Substitutions in a nanobody modelled against an HdeA/HdeB family protein

The nanobody covered a patch of the target built from helices and the loops beside them, where exposed aromatic rings lay close to both lysine and acidic side chains. The target was a bacterial protein of the HdeA/HdeB family, whose best-known members are chaperones that protect other proteins from acid. Every structure and every binding outcome below was computed; nothing was measured in the laboratory. Residues are numbered sequentially along each chain, not by an antibody scheme.

Target sequence: MKSKILTGLLLAAISLPAYTATVRMMGAGNVTCKEWTQLRTSMEYFSVGNWVLGFLSSTAWNTGKDILSAKKADTLFGAVDEFCSKETDQSIADAAVELADQLLDKASTQ

Starting nanobody sequence: QVQLQESGGGLVQAGGSLRLSCKASGITLSDYPTTWYRQAPGKERELVALIYSSGFTYTVDSVKGRFTISRDNVQNTVYLEMNNLKPEDTAVYYCNAQDLDTPDQYWGQGTQVTVSS

In the starting model, all three binder loops (CDRs) took part. In CDR1, Asp31 and Tyr32 lay against target Lys72, and Pro33 against target Asp74. In CDR2, Tyr52 reached target Arg40 and Tyr45, while Ser53 met Asp74. In CDR3, Leu100 sat among target Tyr45, Phe46, Asp74 and Phe77, flanked by Asp99 and Asp101, which both formed salt bridges with Lys72. In each round, substitutions were made in the best design so far, called the baseline, and the result was compared with it.

Round 1 placed histidine in place of Asp31 and lysine in place of Tyr32. Asp31 had touched target Lys72 and hydrogen-bonded to Thr75; Tyr32 had also rested on Lys72. The pair was much less likely to bind, by the model, and the baseline was kept. No reliable placement emerged, so new contacts cannot be described. Losing a negative charge and adding a positive one near Lys72 may have contributed, though the two changes were not separated.

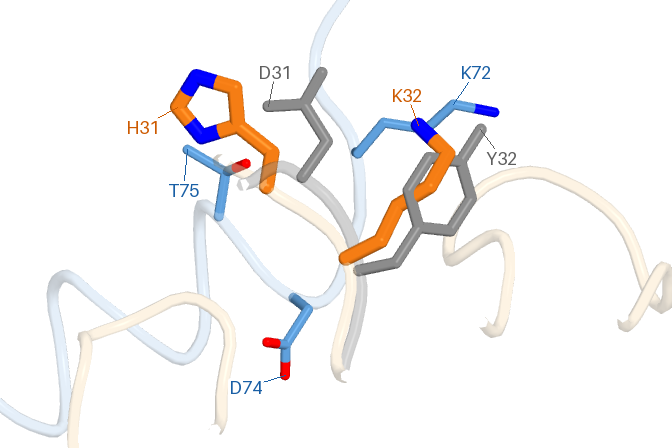
Histidine in place of Asp31 and lysine in place of Tyr32, laid onto the earlier pose near target Lys72, Asp74 and Thr75, with old side chains gray, new ones orange and target residues blue. Dashes in these pictures mark polar contacts in a single prediction; the text follows the consensus of the predictions, so the two can differ.

Round 2 tested proline in place of Ser53, a CDR2 residue that packed against target Asp74 and hydrogen-bonded to it through its backbone. By the model, binding became much less likely, and serine stayed. The variant had no dependable pose. Proline's backbone has less capacity for hydrogen bonding, which may explain the loss.

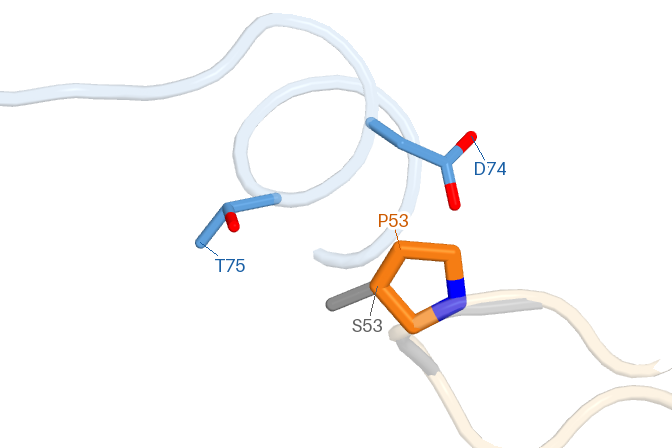
Proline in place of Ser53, laid onto the earlier pose near target Asp74 and Thr75.

Round 3 combined leucine in place of Tyr58 with phenylalanine in place of Leu100. Tyr58 had packed on target Thr41, and Leu100 on Tyr45, Phe46, Asp74 and Phe77. The model judged the double variant less likely to bind, so neither change was adopted. Leu58 still met Thr41, while Phe100 reached Phe46, Asn50, Leu53, Ala73 and Phe77 but gave up Tyr45 and Asp74. The contacts do not show which substitution was responsible.

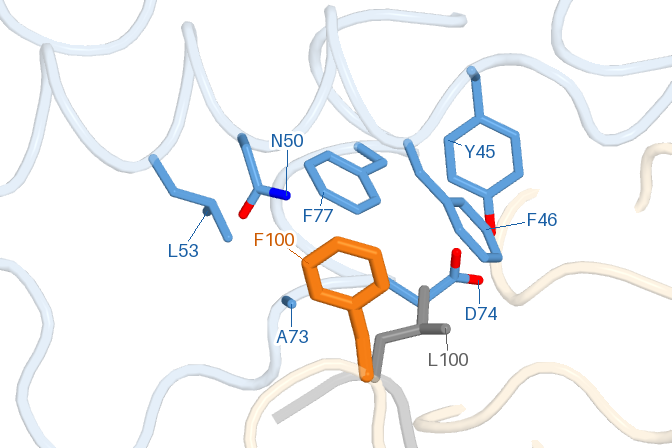
Phenylalanine in place of Leu100, near target Tyr45, Phe46, Asn50, Leu53, Ala73, Asp74 and Phe77.

Round 4 paired valine in place of Pro33, which had rested on target Asp74, with aspartate in place of Tyr58, which had covered Thr41. This variant was much less likely to bind, by the model, leaving the baseline unchanged. Its position on the target was not resolved with confidence. Aspartate is smaller than tyrosine and lacks its ring, a possible factor, but the effect of valine cannot be isolated.

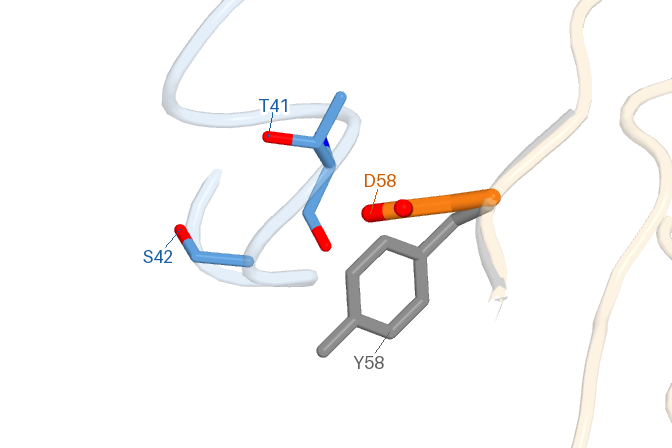
Aspartate in place of Tyr58, laid onto the earlier pose near target Thr41 and Ser42.

Round 5 put leucine in place of Asp99, the CDR3 residue in a salt bridge with target Lys72. The predicted chance of binding fell sharply, and aspartate was retained. The model gave no trustworthy arrangement for the variant. Leucine carries no charge, so losing the attraction to Lys72 is a likely reason.

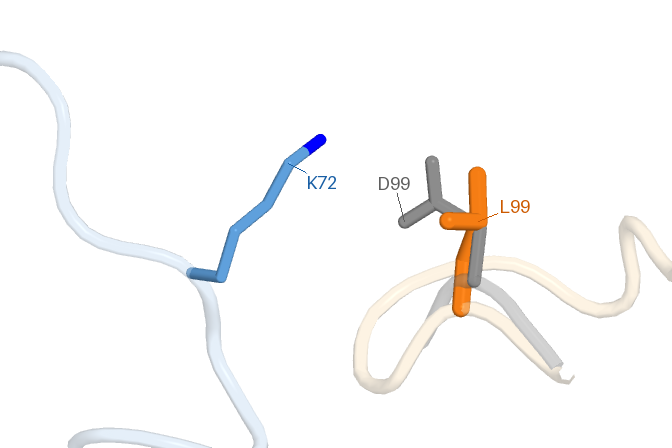
Leucine in place of Asp99, laid onto the earlier pose near target Lys72.

Round 6 returned to Ser53, with its backbone hydrogen bond to target Asp74, and introduced glutamate in its place. By the model, this was much less likely to bind than the baseline, which went forward unaltered. Again, the contacts could not be read reliably. Glutamate would bring a second negative charge towards Asp74, so repulsion is a plausible cause.

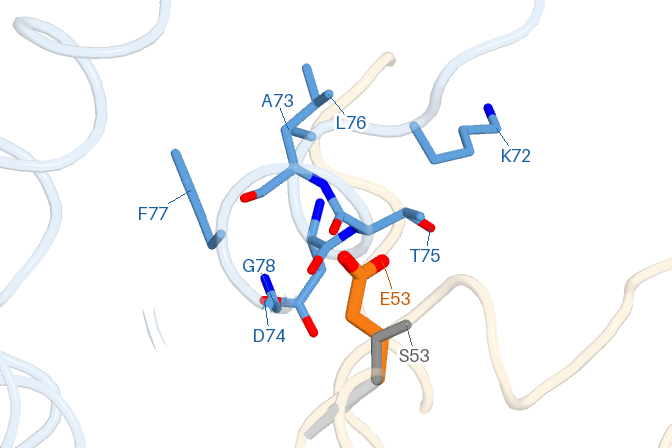
Glutamate in place of Ser53, laid onto the earlier pose near target Lys72, Ala73, Asp74, Thr75, Leu76, Phe77 and Gly78.

Round 7 kept to the same position, with threonine in place of the Ser53 that met target Asp74. The variant was less likely to bind, by the model, and serine remained. The binder settled in a different pose, in which Thr53 packed on target Glu35 and hydrogen-bonded to it through both backbone and side chain. Threonine is only slightly larger than serine, and the contacts do not reveal why the pose moved.

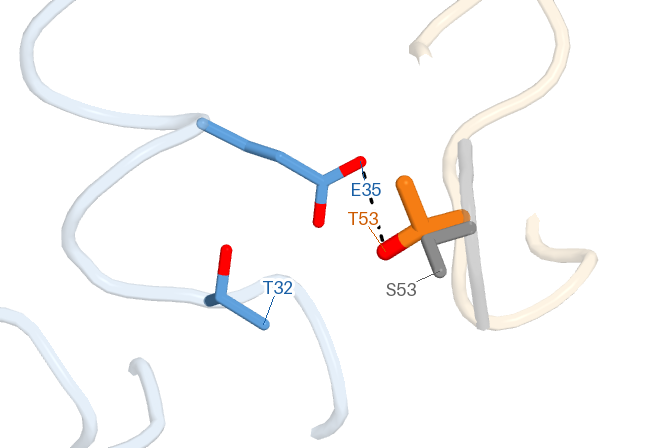
Threonine in place of Ser53 in the new pose, with the old binder laid onto it, near target Thr32 and Glu35.

Round 8 joined aspartate in place of Ser54 to lysine in place of Tyr58. Ser54 had touched target Gly78 and Asp81, with a hydrogen bond to Asp81; Tyr58 had packed on Thr41. The model considered the pair much less likely to bind, and it was dropped. No pose could be trusted. An added negative charge near Asp81 may have been unfavorable, but the lysine could equally have contributed.

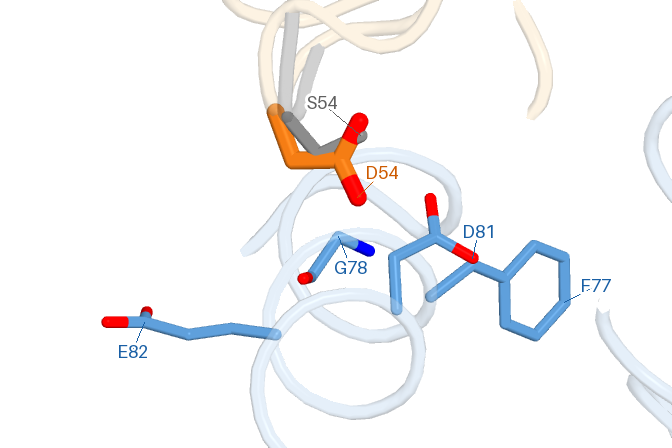
Aspartate in place of Ser54, laid onto the earlier pose near target Phe77, Gly78, Asp81 and Glu82.

Round 9 combined lysine in place of Asp31, which had contacted target Lys72 and Thr75, with proline in place of Phe56, which had lain against Asp81. Binding was much less likely, by the model, and both original residues were kept. The variant's contacts remained undetermined. Lysine facing Lys72 would set like charges together, a possible reason that cannot be separated from the loss of the phenylalanine ring.

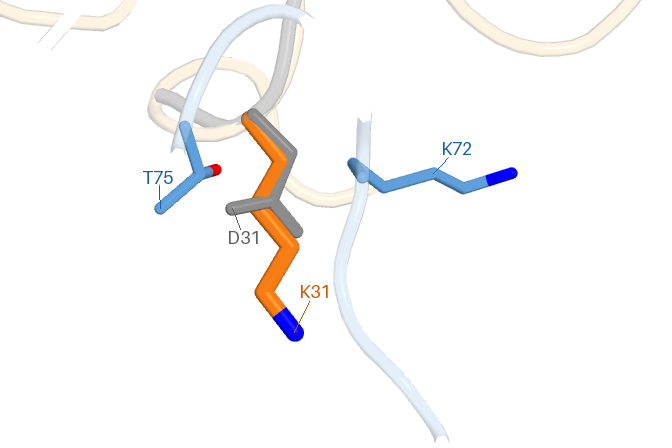
Lysine in place of Asp31, laid onto the earlier pose near target Lys72 and Thr75.

Round 10 placed threonine in place of Asp104, a CDR3 residue without a steady contact to the target. The variant was more likely to bind, by the model, and Thr104 entered the baseline. Thr104 made no steady contact either, but the pose shifted: Leu47 gained target Ser42, Leu50 gained Thr41 and Tyr52 gained Met43, while Ser54 lost Gly78 and Asp81. The substitution removed a negative charge, yet how that led to the shift is not clear from the contacts.

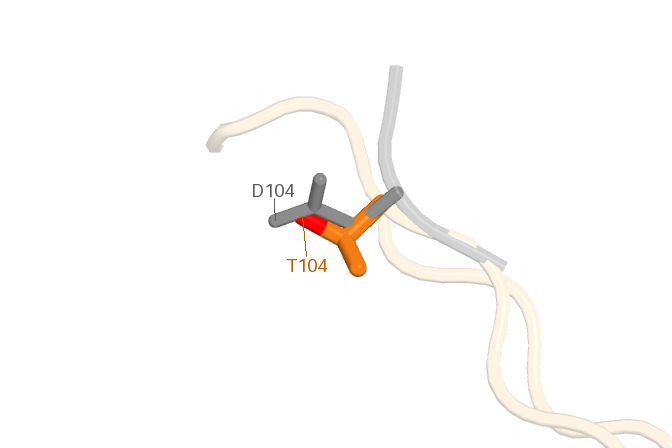
Threonine in place of Asp104 in the new pose, with the old binder laid onto it and no target residue close enough to be drawn.

Round 11 tried serine in place of Gln98, which packed on target Phe46 from CDR3. The model saw essentially no change in the likelihood of binding, and glutamine was kept. Ser98 made only slight contact with Met43 and Phe46, while Leu100 picked up Phe46. That gain may have offset the smaller side chain.

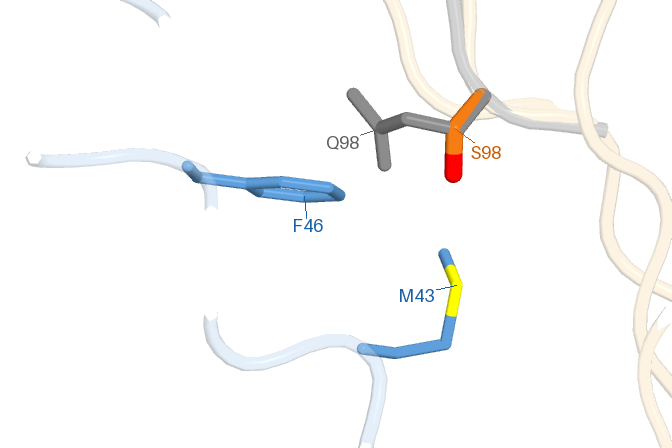
Serine in place of Gln98, near target Met43 and Phe46.

Round 12 set arginine in place of Pro103, which had no steady contact with the target. This made binding less likely, by the model, so proline stayed. Arg103 found no steady partner. Leu100 gained Phe46, but Leu47 lost Ser42, Leu50 lost Thr41 and Asp101 no longer packed on Lys72. These losses fit the outcome, although the contacts do not show how arginine caused them.

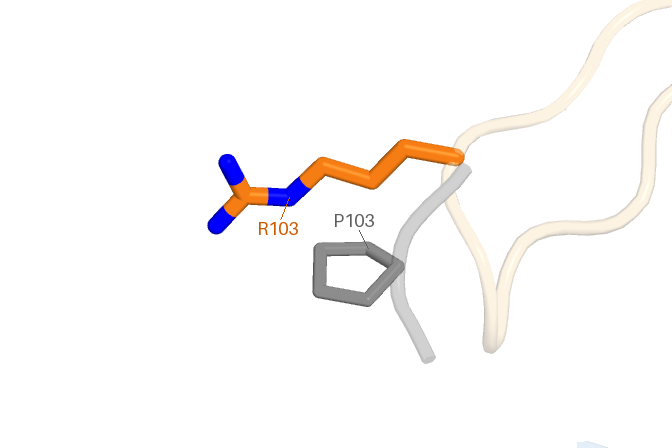
Arginine in place of Pro103, with no target residue close enough to be drawn.

Round 13 introduced aspartate in place of Leu100, which in the current baseline packed on target Phe77. The variant was more likely to bind, by the model, and Asp100 was carried forward beside Thr104. Asp100 hydrogen-bonded to Tyr45 and packed on Tyr45, Phe46 and Phe77, and Gln98 also gained a hydrogen bond to Tyr45. These polar contacts probably outweighed the cost of placing Asp100 near the like-charged Asp74.

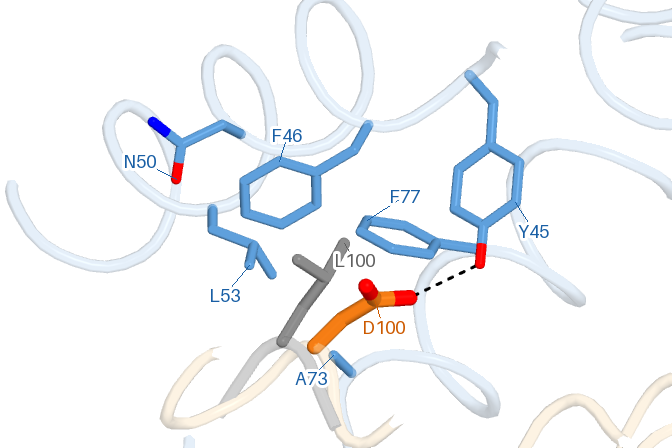
Aspartate in place of Leu100, near target Tyr45, Phe46, Asn50, Leu53, Ala73 and Phe77.

Round 14 repeated serine in place of Gln98, now with Asp100 alongside. Gln98 had packed on target Met43 and hydrogen-bonded to Tyr45. This time the variant was much less likely to bind, by the model, and glutamine remained. Ser98 only grazed Met43. Leu47 lost Ser42, Asp100 lost Phe46 and Asp101 no longer packed on Lys72. Serine's shorter side chain probably could not replace glutamine's contacts.

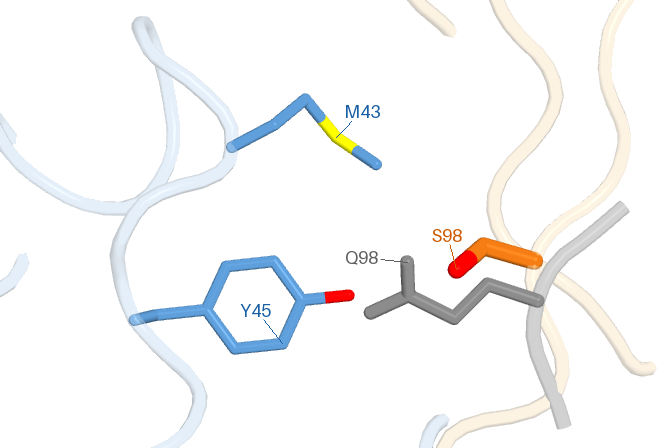
Serine in place of Gln98 in the Asp100 background, near target Met43 and Tyr45.

Round 15 coupled isoleucine in place of Tyr58, which packed on target Thr41, with arginine in place of Pro103, which now touched Phe46. The double variant was less likely to bind, by the model, and was not retained. Both new residues kept those contacts, but Leu50 lost Thr41 and Tyr52 lost Asp74. Neither substitution can be singled out as the cause.

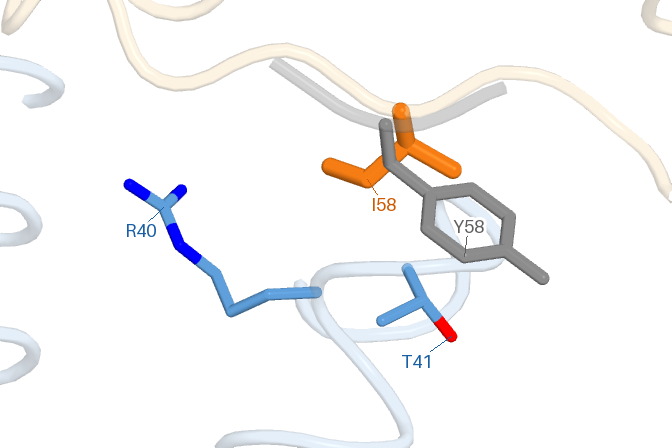
Isoleucine in place of Tyr58, near target Arg40 and Thr41.

Round 16 combined isoleucine in place of Leu50, which packed on target Thr41 and Met43, with glutamine in place of Pro103, which packed on Phe46. By the model, the pair was more likely to bind, and both residues joined the baseline. Ile50 kept its two contacts, and Gln103 gained a hydrogen bond to Asn50. Pro33 and Leu47 lost Met43, and Tyr52 lost Asp74. The new polar contact may have helped, but the two changes were not tested apart.

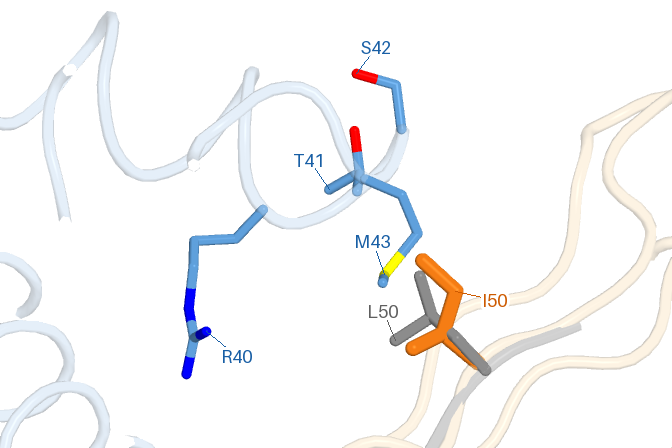
Isoleucine in place of Leu50, near target Arg40, Thr41, Ser42 and Met43.

Round 17 put tyrosine in place of Asp101, which held target Lys72 in a salt bridge and hydrogen-bonded to the backbone of Ala73. The model found this much less likely to bind, and aspartate was kept. Tyr101 made only slight contact with Ala73, though Thr35 gained Met43. Loss of the charge pairing with Lys72 is the probable reason.

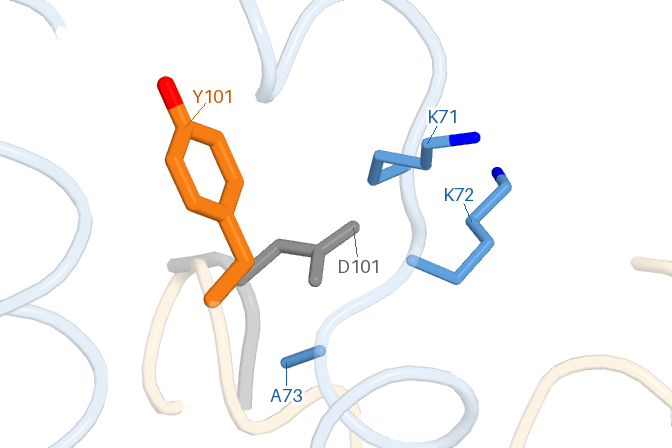
Tyrosine in place of Asp101, near target Lys71, Lys72 and Ala73.

Round 18 joined phenylalanine in place of Tyr52 to serine in place of Asp101. Tyr52 had packed on target Arg40, Met43 and Tyr45 and hydrogen-bonded to the backbone of Arg40; Asp101 had contacted Lys72 and Ala73. Binding was less likely, by the model, and the baseline stood. Phe52 kept only its packing on Arg40, and Ser101 only the hydrogen bond to Ala73. Both lost polar or charged contacts, so their shares of the effect cannot be divided.

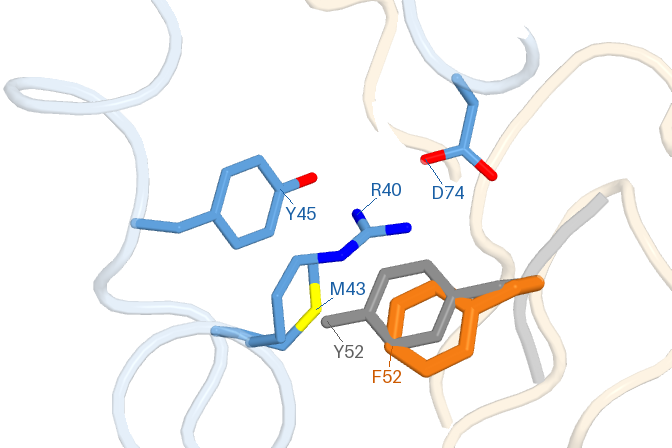
Phenylalanine in place of Tyr52, near target Arg40, Met43, Tyr45 and Asp74.

Round 19 tested leucine in place of Gln98, which packed on target Met43 and Phe46. The variant was less likely to bind, by the model, and glutamine was retained. Leu98 made slight contact with Met43 and Tyr45, while Asp101 lost both its packing and its salt bridge with Lys72. The lost charge pairing fits the outcome, though why leucine disturbed it is unclear.

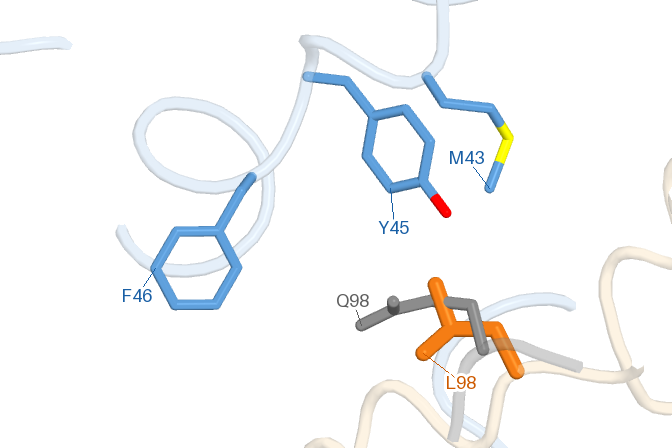
Leucine in place of Gln98, near target Met43, Tyr45 and Phe46.

The best design overall was therefore the baseline set in round 16, carrying Ile50, Asp100, Gln103 and Thr104. By the model, it was far more likely to bind than the starting nanobody.

Final nanobody sequence: QVQLQESGGGLVQAGGSLRLSCKASGITLSDYPTTWYRQAPGKERELVAIIYSSGFTYTVDSVKGRFTISRDNVQNTVYLEMNNLKPEDTAVYYCNAQDDDTQTQYWGQGTQVTVSS

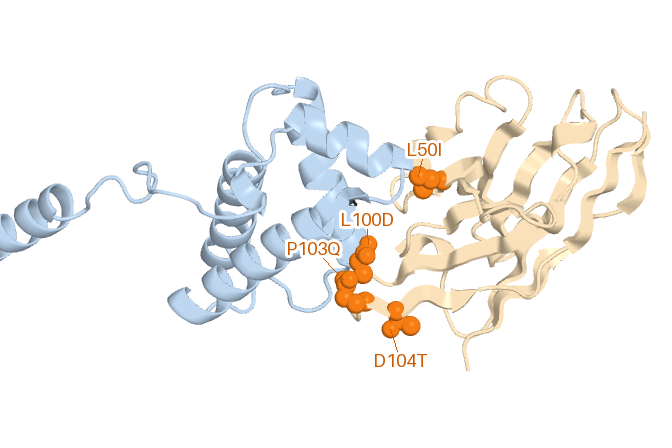
The whole final complex, with the target pale blue, the binder pale orange and the side chains that differ from the start shown as orange spheres.

Taken together, the predictions favored a binder that set acidic side chains against target Lys72 and polar ones around Tyr45 and Asn50. At position 101, aspartate was the residue to keep: tyrosine alone was much worse, and serine was worse in a pair. Asp99 also mattered in the starting pose, but it had no listed contact in the final one, so its later role is uncertain. At position 100, aspartate served well through Tyr45, despite nearby Asp74.

Position 53 favored a small serine beside target Asp74; proline, glutamate and threonine all lowered the predicted likelihood of binding. Position 98 favored glutamine once Asp100 was present, since serine and leucine both then fared worse. Tyr52 appeared useful for its contacts with Arg40, Met43 and Tyr45, but was changed only alongside Asp101. Tyr58 is best kept for similar reasons: four replacements failed, each in company with another change. At position 103, arginine did poorly both alone and in a pair, whereas glutamine came in with a favorable one.

The predictions advise against positive charge at positions 31 and 32 near Lys72, and against added negative charge at 53 and 54 near Asp74 and Asp81, although only the glutamate at 53 was tested alone. Threonine at 104 shows that a residue without a direct contact can still alter the predicted pose.